Student: The target is an RNA-binding protein from Betaproteobacteria.

Target sequence: MEQTRIDKWLWSARFFKTRQIAIDAINAGRVYVNDERVKPAKTVKVGDAILVRKPPYEWCIVVTSVAEKRVAAKIAQTFYTETQDSLAARESLRKELKDLPPPVFPGRPTKKDRRVIDKFIAGQYNHDDALD

Starting minibinder: SEAKEAMEKALEFFKTLQDEDQIIYSEKLGIIEVSLEDPPGYFFLVRYYPEKPGTVEVSFMKVEDGKPERLMGFLLDVSSPNVKEDFFSQLRQ

This is the structural model for those sequences.
């Protein structure tokens, strides 16, 4: 039975942009295989159940294809099936986001949250400067 | 429609800031979510603002313990040639 590493599979299936980001997520405890926390080298096969936490969302999926190459998004979606409960939970959060009351402008982020905003802004300018 | 056009312009704008894999457009619900990978759990929520043409509502969000929290919000004119400058100016407020 063919198998592939969970870190490579998650990258191939486009859950994470790079294999290193997938490794980091696994080491942070955001990925479970068959209800167990795993290491990046854990192999997966067709029929394995995977939980992927990418806050604010979780995916509960079943592997339908063992993949070792990163492909276009439409093809990647054929590598797994999502459980009904997982899909419903994600849809429920999206409906909650749609129905949020209008914001009170501009808001008052905490010092910690302000640092996240500032880092995002800096990343847009520092990246461009570094590459030039 | 006007709403669809504004949301598609918003989508194209946010694609200039984040990878497509980090953006979810729920066309049926009329929302866009633009995720930050580091740290996880923060994102921009974008909704059409029907009271002003070409305008979307942008909220900076986090989710803790399954509960979404709006950290700040502003309106963005996605048809403006200055949309990028306006977006960052609003974030710096």
């Amino acid at each position: 039975m063919e198998q592939t590493r969970i870190d490579k599979w998650l990258w191939s299936a486009r859950f994470f942009k790079t294999r290193q980001i997938a490794i980091d997520a696994i080491n942070a405890g955001r990925v479970y295989v068959n209800d167990e926390r795993v290491k990046p080298a854990k192999t997966v096969k067709v029929g394995d159940a995977i939980l992927v936490r990418k806050p604010p969302y979780e995916w509960c999926i079943v592997v339908t294809s063992v993949a070792e190459k990163r492909v276009a998004a439409k093809i990647a979606q054929t590598f797994y099936t999502e459980t009904q409960d997982s899909l419903a939970a994600r849809e429920s959060l999206r409906k909650e986001l749609k129905d949020l009351p209008p914001p009170v402008f501009p808001g008052r982020p905490t010092k910690k949250d302000r640092r996240v905003i500032d880092k995002f802004i800096a990343g847009q300018y520092n990246h461009d400067d570094a590459l030039d | 429609s006007e709403a669809k056009e504004a949301m598609e312009k918003a989508l194209e704008f946010f694609k200039t800031l984040q990878d497509e894999d980090q953006i979810i457009y729920s066309e049926k619900l009329g929302i866009i979510e633009v995720s930050l990978e580091d740290p996880p759990g923060y994102f921009f929520l974008v909704r059409y603002y029907p009271e002003k043409p070409g305008t979307v509502e942008v909220s900076f969000m986090k989710v803790e313990d399954g509960k979404p929290e709006r950290l700040m919000g502003f309106l963005l004119d996605v048809s403006s040639p200055n949309v990028k400058e306006d977006f960052f100016s609003q974030l710096r407020q």

All structures and binding effects here are computed estimates that experiments would have to confirm.

The first mutant is R70Q. The binder's strand residue R70 hydrogen-bonds to the target's P101 backbone and rests against P103. Is the replacement harmful or helpful?

Tutor: Helpful, the predictions suggest, so it becomes the running best. Q70 keeps both interactions and adds contact with the target's L100. Shedding a positive charge may suit a target so rich in lysine and arginine.

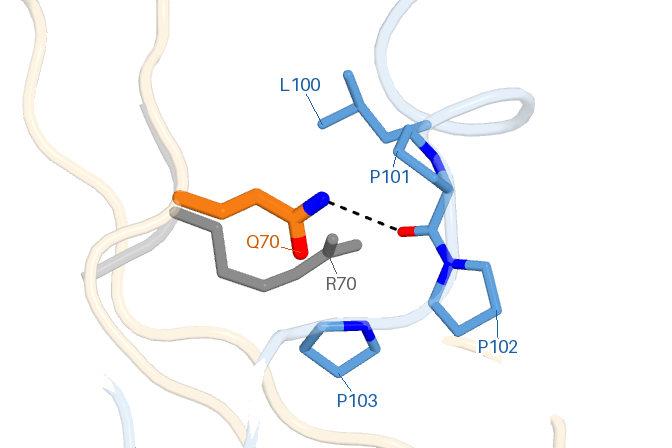
R70Q beside target L100, P101, P102 and P103, with the old side chain gray, the new one orange and target residues blue. The close-ups each come from a single predicted structure, whose polar contacts are dashed; the text counts only contacts that most of the models share.

Student: In the binder's loops, D21 forms salt bridges with the target's R14 and R70, and E37 touches its I21. Is binding gained or reduced with D21H and E37Q?

Tutor: Reduced, by prediction. Q37 still touches I21, but H21 finds no lasting partner. The lost salt bridges are a likely cause, though both replacements remove a negative charge.

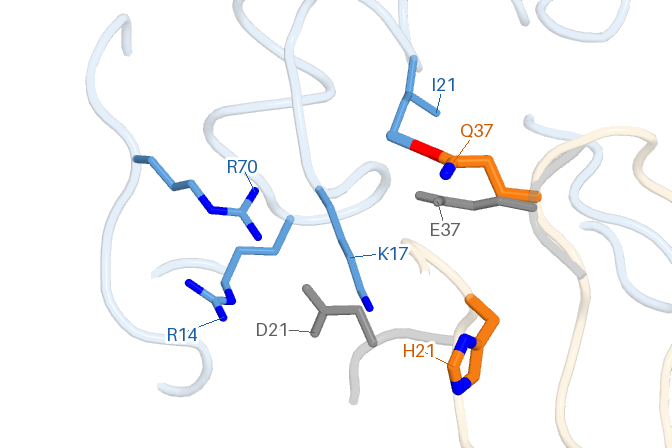
E37Q and D21H with target R14, K17, I21 and R70.

Student: The binder's strand residue S26 grazes target R94, and its loop residue L36 lies against target F120. Is the effect of S26W with L36M on affinity positive, negative, or null?

Tutor: Strongly negative in the model. W26 settles against R94, and M36 reaches target V116 as well as F120. These added contacts don't explain the drop, and neither replacement can be singled out.

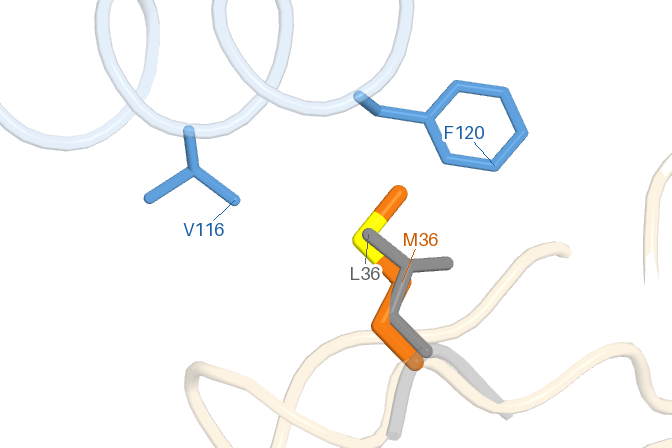
L36M with target V116 and F120.

Student: The binder's loop residue Q18 only brushes target F120. Would the Q18E variant outcompete the running best?

Tutor: Plausibly not; they are predicted to be evenly matched. E18 sits closer against F120, but an aromatic ring offers the new charge no partner.

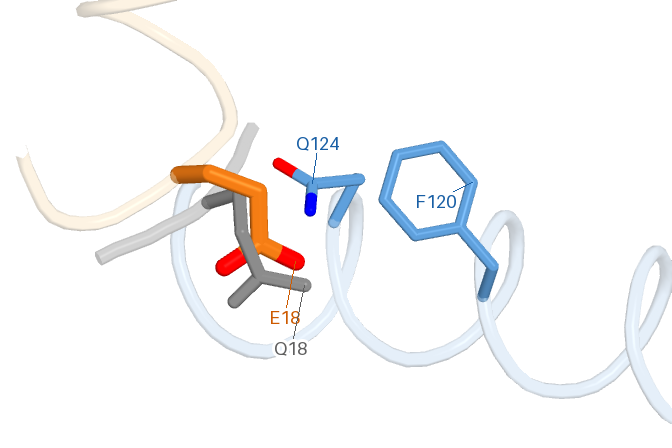
Q18E with target F120 and Q124.

Student: Characterise the binding outcome of Q18F, which brings a ring to that same light contact.

Tutor: Essentially unchanged predicted binding. F18 meets F120, while the binder's L17 loses its packing with target F120 and Q124, perhaps an even trade. Position 18 seems tolerant, and Q18 stays.

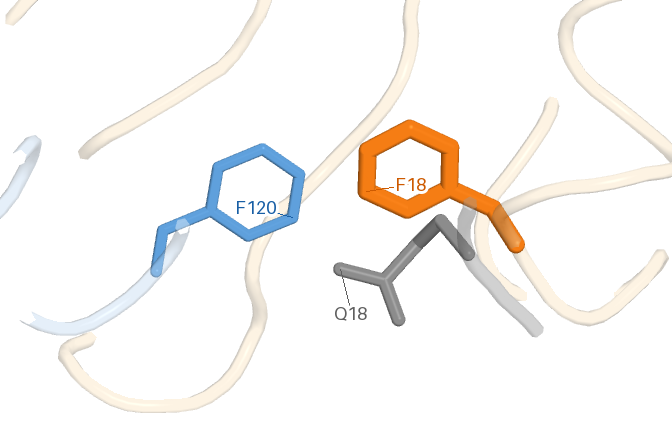
Q18F with target F120.

Student: The binder's strand residue E33 hydrogen-bonds to target Y57, lies against Y57 and L97, and forms a salt bridge with R94. Comment on whether E33D, paired with E37Q in the loop touching target I21, favours or disfavours binding.

Tutor: The pair is predicted to disfavour it. D33 keeps Y57 but loses R94 and L97, probably because aspartate is too short. Q37 keeps I21 and hydrogen-bonds to the target's K17 backbone, but its lost charge may also matter.

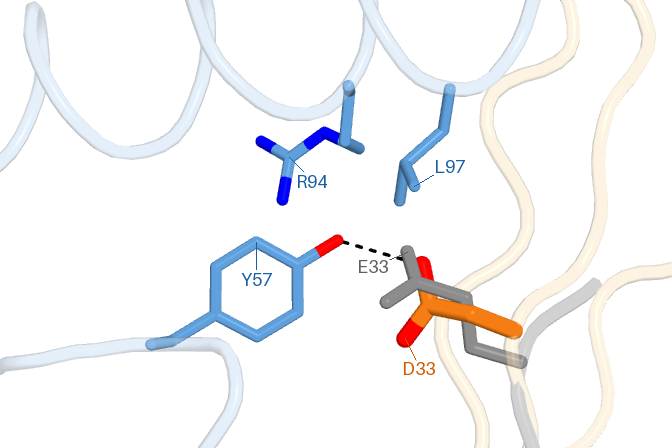
E33D with target Y57, R94 and L97.

Student: The binder's F74, on a strand, leans on target F105. Is F74P harmful or helpful?

Tutor: Neither, apparently, in the model. P74 has no persistent target contact, so the aromatic pairing seems to contribute little. The running best stands.

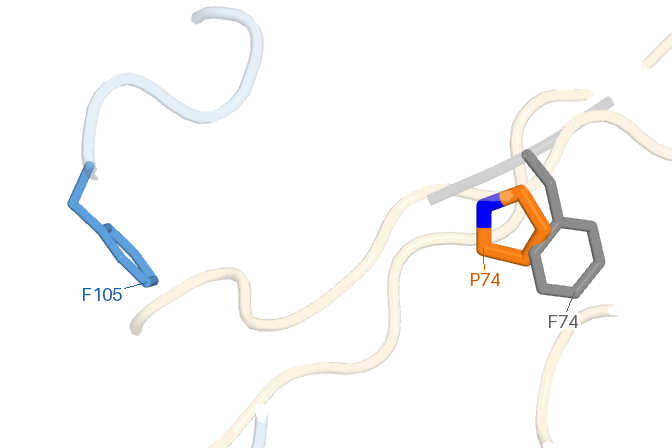
F74P with target F105.

Student: The binder's helical F88 rests against target Q124 and Y125. Is binding gained or reduced with F88Y?

Tutor: Neither; predicted binding is about the same, and F88 stays. Y88 touches target I121 and Q124. Either ring presumably covers this helix adequately, with little gained from the hydroxyl.

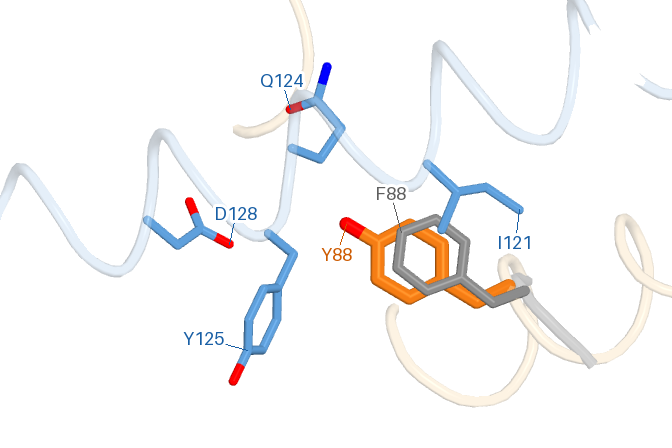
F88Y with target I121, Q124, Y125 and D128.

Student: The binder's loop residue G41 makes glancing contact with target P55. Is the effect of G41V on affinity positive, negative, or null?

Tutor: The computed effect is negative, and large. V41 presses on P55, while binder E33 loses target R94 and L97, and binder P39 loses target V116. The loop may need glycine's small size or backbone freedom to seat its neighbours.

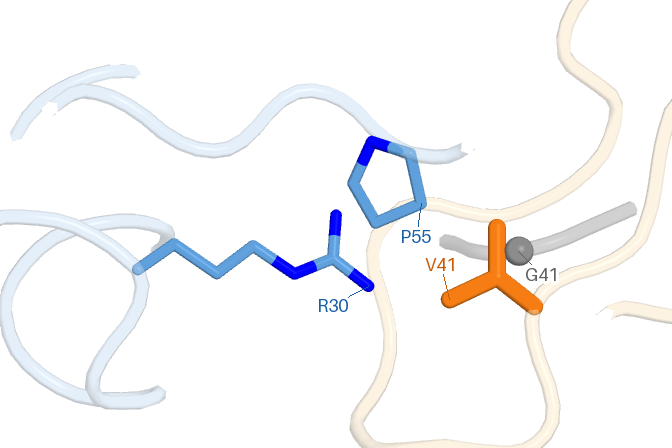
G41V with target R30 and P55.

Student: The binder's strand residue M72 skims target P103, V104, G107, P109 and I117. Would the M72A variant outcompete the running best?

Tutor: No, it is predicted to lose. A72 still skims the proline-rich loop but no longer reaches V104 or I117. Methionine may fill useful space there despite its light contacts.

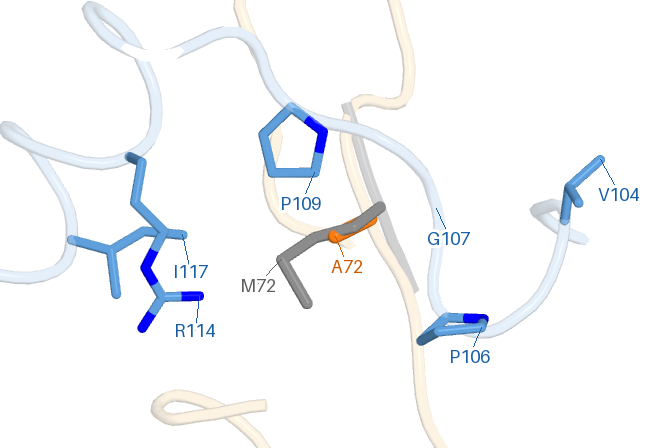
M72A with target V104, P106, G107, P109, R114 and I117.

Student: The binder's G30 and S35 share a strand, and neither touches the target consistently. Characterise the binding outcome of G30N with S35D.

Tutor: Improved binding, as modelled, and both carry forward into the running best. N30 just reaches target K98, and D35 target K54. Such faint contacts explain little, although an acid near a lysine could be attractive. The credit belongs to the pair.

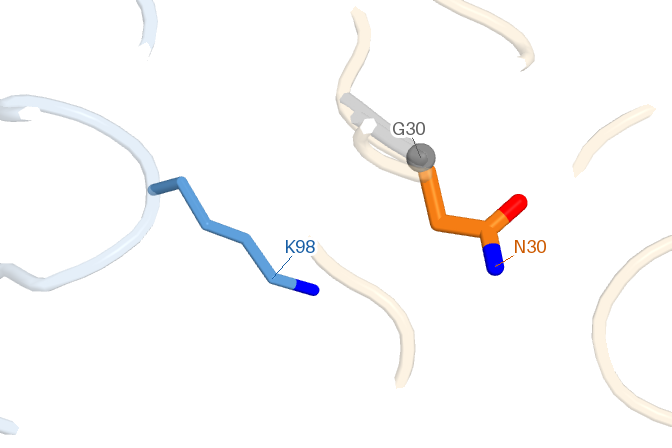
G30N with target K98.

Student: The binder's strand residue L71 touches target D113, and its helical L91 nestles against target I117 and I121. Comment on whether L71P with L91V favours or disfavours binding.

Tutor: It heavily disfavours predicted binding. P71 now meets target P103 and makes a backbone hydrogen bond with V104, while V91 loses steady contact. Proline may distort the strand, and valine may be too short for the isoleucines; their shares can't be separated.

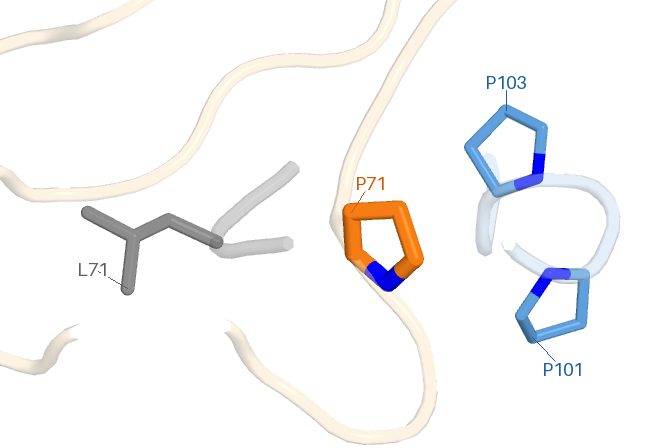
L71P with target P101 and P103, the old binder laid onto the new pose.

Student: The binder's loop residue L29 lies along target R94 and K95, its backbone hydrogen-bonded to K98. Its strand residue F43 covers target P56 and L97. Is L29A with F43M harmful or helpful?

Tutor: Harmful, going by the predictions. A29 touches R94 and K98 but loses K95 and the hydrogen bond, and M43 keeps only P56. Thinner hydrophobic coverage from either replacement could be responsible.

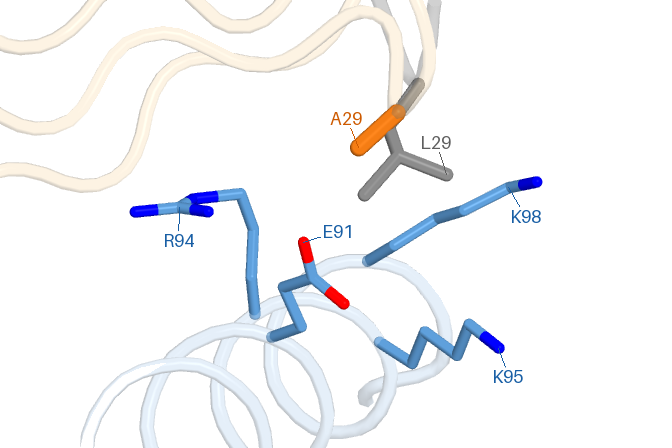
L29A with target E91, R94, K95 and K98.

Student: Is binding gained or reduced with S26G, where the binder's serine grazes target R94?

Tutor: Reduced, in the model. G26 still grazes R94, but nearby binder L29 loses its hold on target R94, K95 and K98. Serine may help keep that loop in position.

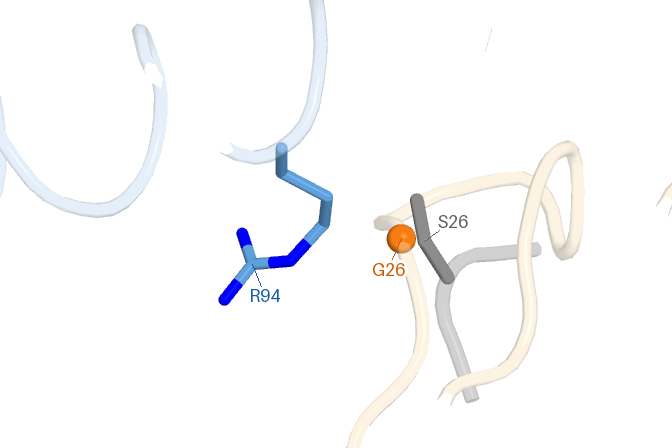
S26G with target R94.

Student: The binder's E37 now hydrogen-bonds to the target's K17 backbone and touches K17 and I21. Is the effect of E37M on affinity positive, negative, or null?

Tutor: Sharply negative, as computed. M37 contacts target F16 and K17, giving up I21 and the hydrogen bond. This basic neighbourhood probably prefers an acid, which would also fit both mutants containing E37Q.

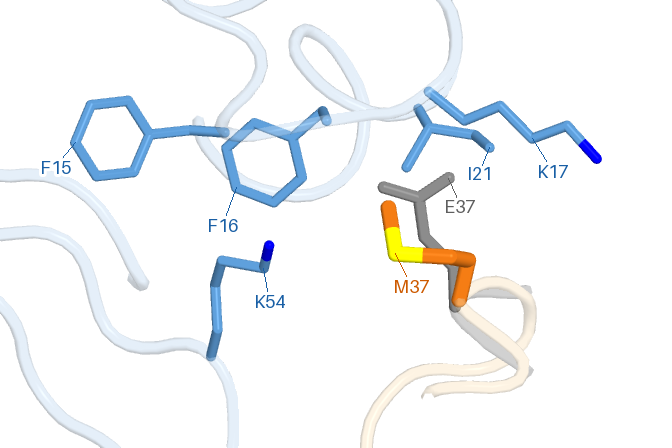
E37M with target F15, F16, K17, I21 and K54.

Student: The binder's loop residue D19 touches target K17, and its strand residue G73 brushes target P103, V104 and F105. Would the D19N, G73K variant outcompete the running best?

Tutor: No, by these estimates it would lose. N19 keeps K17, K73 brushes target P102 and P103, and binder R47 loses its hydrogen bond to target P101. Both replacements make the binder more positive, and lysine might also crowd the target's loop.

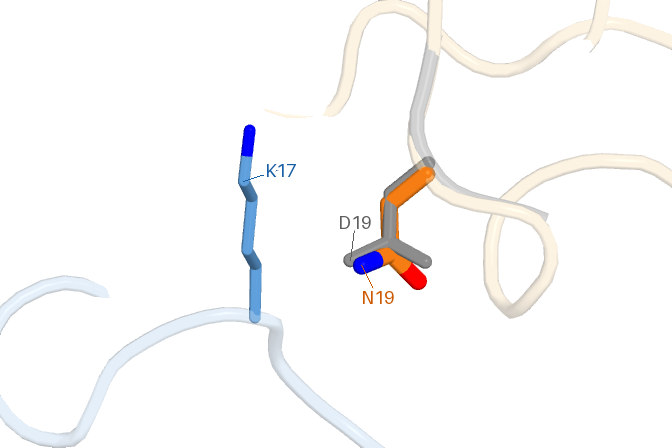
D19N with target K17.

Student: The binder's Q70 touches target L100 and P103 and hydrogen-bonds to the P101 backbone. Characterise the binding outcome of Q70N.

Tutor: Practically unchanged, in the predictions, so Q70 stays. The shorter N70 keeps only P103, suggesting that the hydrogen bond and the L100 contact are dispensable.

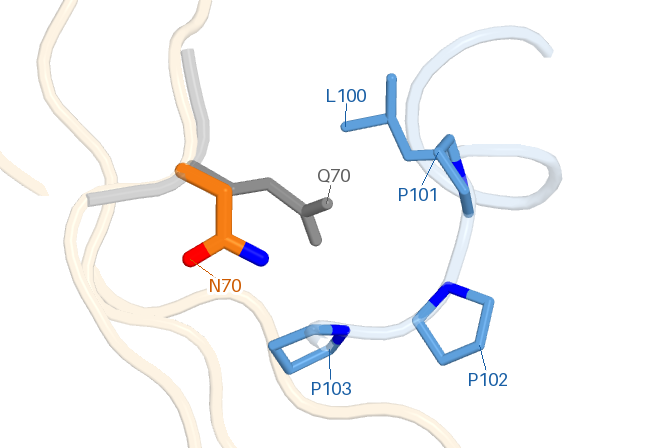
Q70N with target L100, P101, P102 and P103.

Student: Comment on whether Q70M at that same site, together with F74M beside target F105, favours or disfavours binding.

Tutor: It is expected to do neither. M70 contacts L100 and P103 without the hydrogen bond, and M74 scarcely reaches F105. Position 74 again looks tolerant, and the earlier gain at 70 may owe more to losing arginine than to acquiring glutamine.

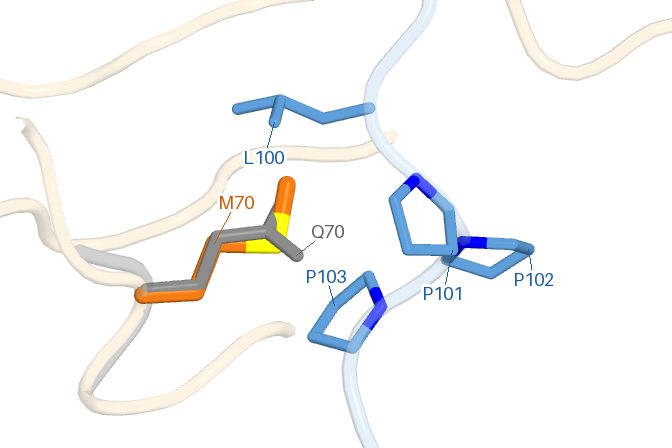
Q70M with target L100, P101, P102 and P103.

Student: On the binder's strands, E33 engages target Y57, R94 and L97, and K62 forms a salt bridge with target D113. Is E33F with K62F harmful or helpful?

Tutor: Very harmful, the modelling suggests. F33 lies against target P56, Y57 and L97, and F62 has no stable contact. Both salt bridges and the hydrogen bond to Y57 disappear, and hydrophobic contact evidently doesn't compensate, though either replacement might dominate.

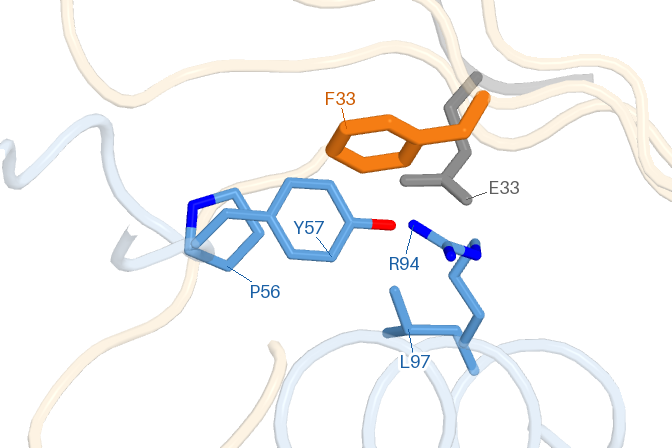
E33F with target P56, Y57, R94 and L97.

Student: Which design is best overall?

Tutor: The one carrying R70Q, G30N and S35D, predicted to bind far better than the start, with a confidently modelled interface.

Final sequence: SEAKEAMEKALEFFKTLQDEDQIIYSEKLNIIEVDLEDPPGYFFLVRYYPEKPGTVEVSFMKVEDGKPEQLMGFLLDVSSPNVKEDFFSQLRQ

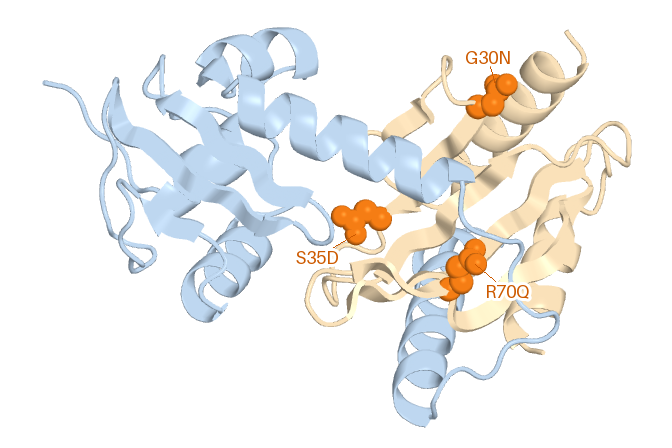
The final complex, with the target pale blue, the binder pale orange and side chains that differ from the start as orange spheres.

Student: What does this target want from a binder?

Tutor: The predictions favour hydrophobic coverage supported by well-placed charges. Binder L17, L36, F44, F60, F88 and L91 cover the target helix bearing V116, I117, F120, I121 and Q124. Binder L29, I31, F43 and L45 cover the helix bearing R94 and L97, while R47 hydrogen-bonds to the backbone just beyond it. Much of that rests on modelled contacts alone.

Among the binder's polar positions, they favour glutamate at 37 near target K17. From paired replacements, and so less certainly, they also favour glutamate at 33 for target Y57 and R94, aspartate at 21 for its arginines, lysine at 62 for its D113, and N30 with D35.

They favour keeping the binder's G41, S26 and M72, and a neutral residue at 70, while 18 and 74 look tolerant and 88 accepts either ring tried. They weigh against removing acids that face basic residues, enlarging G41, or trading salt bridges for hydrophobic bulk.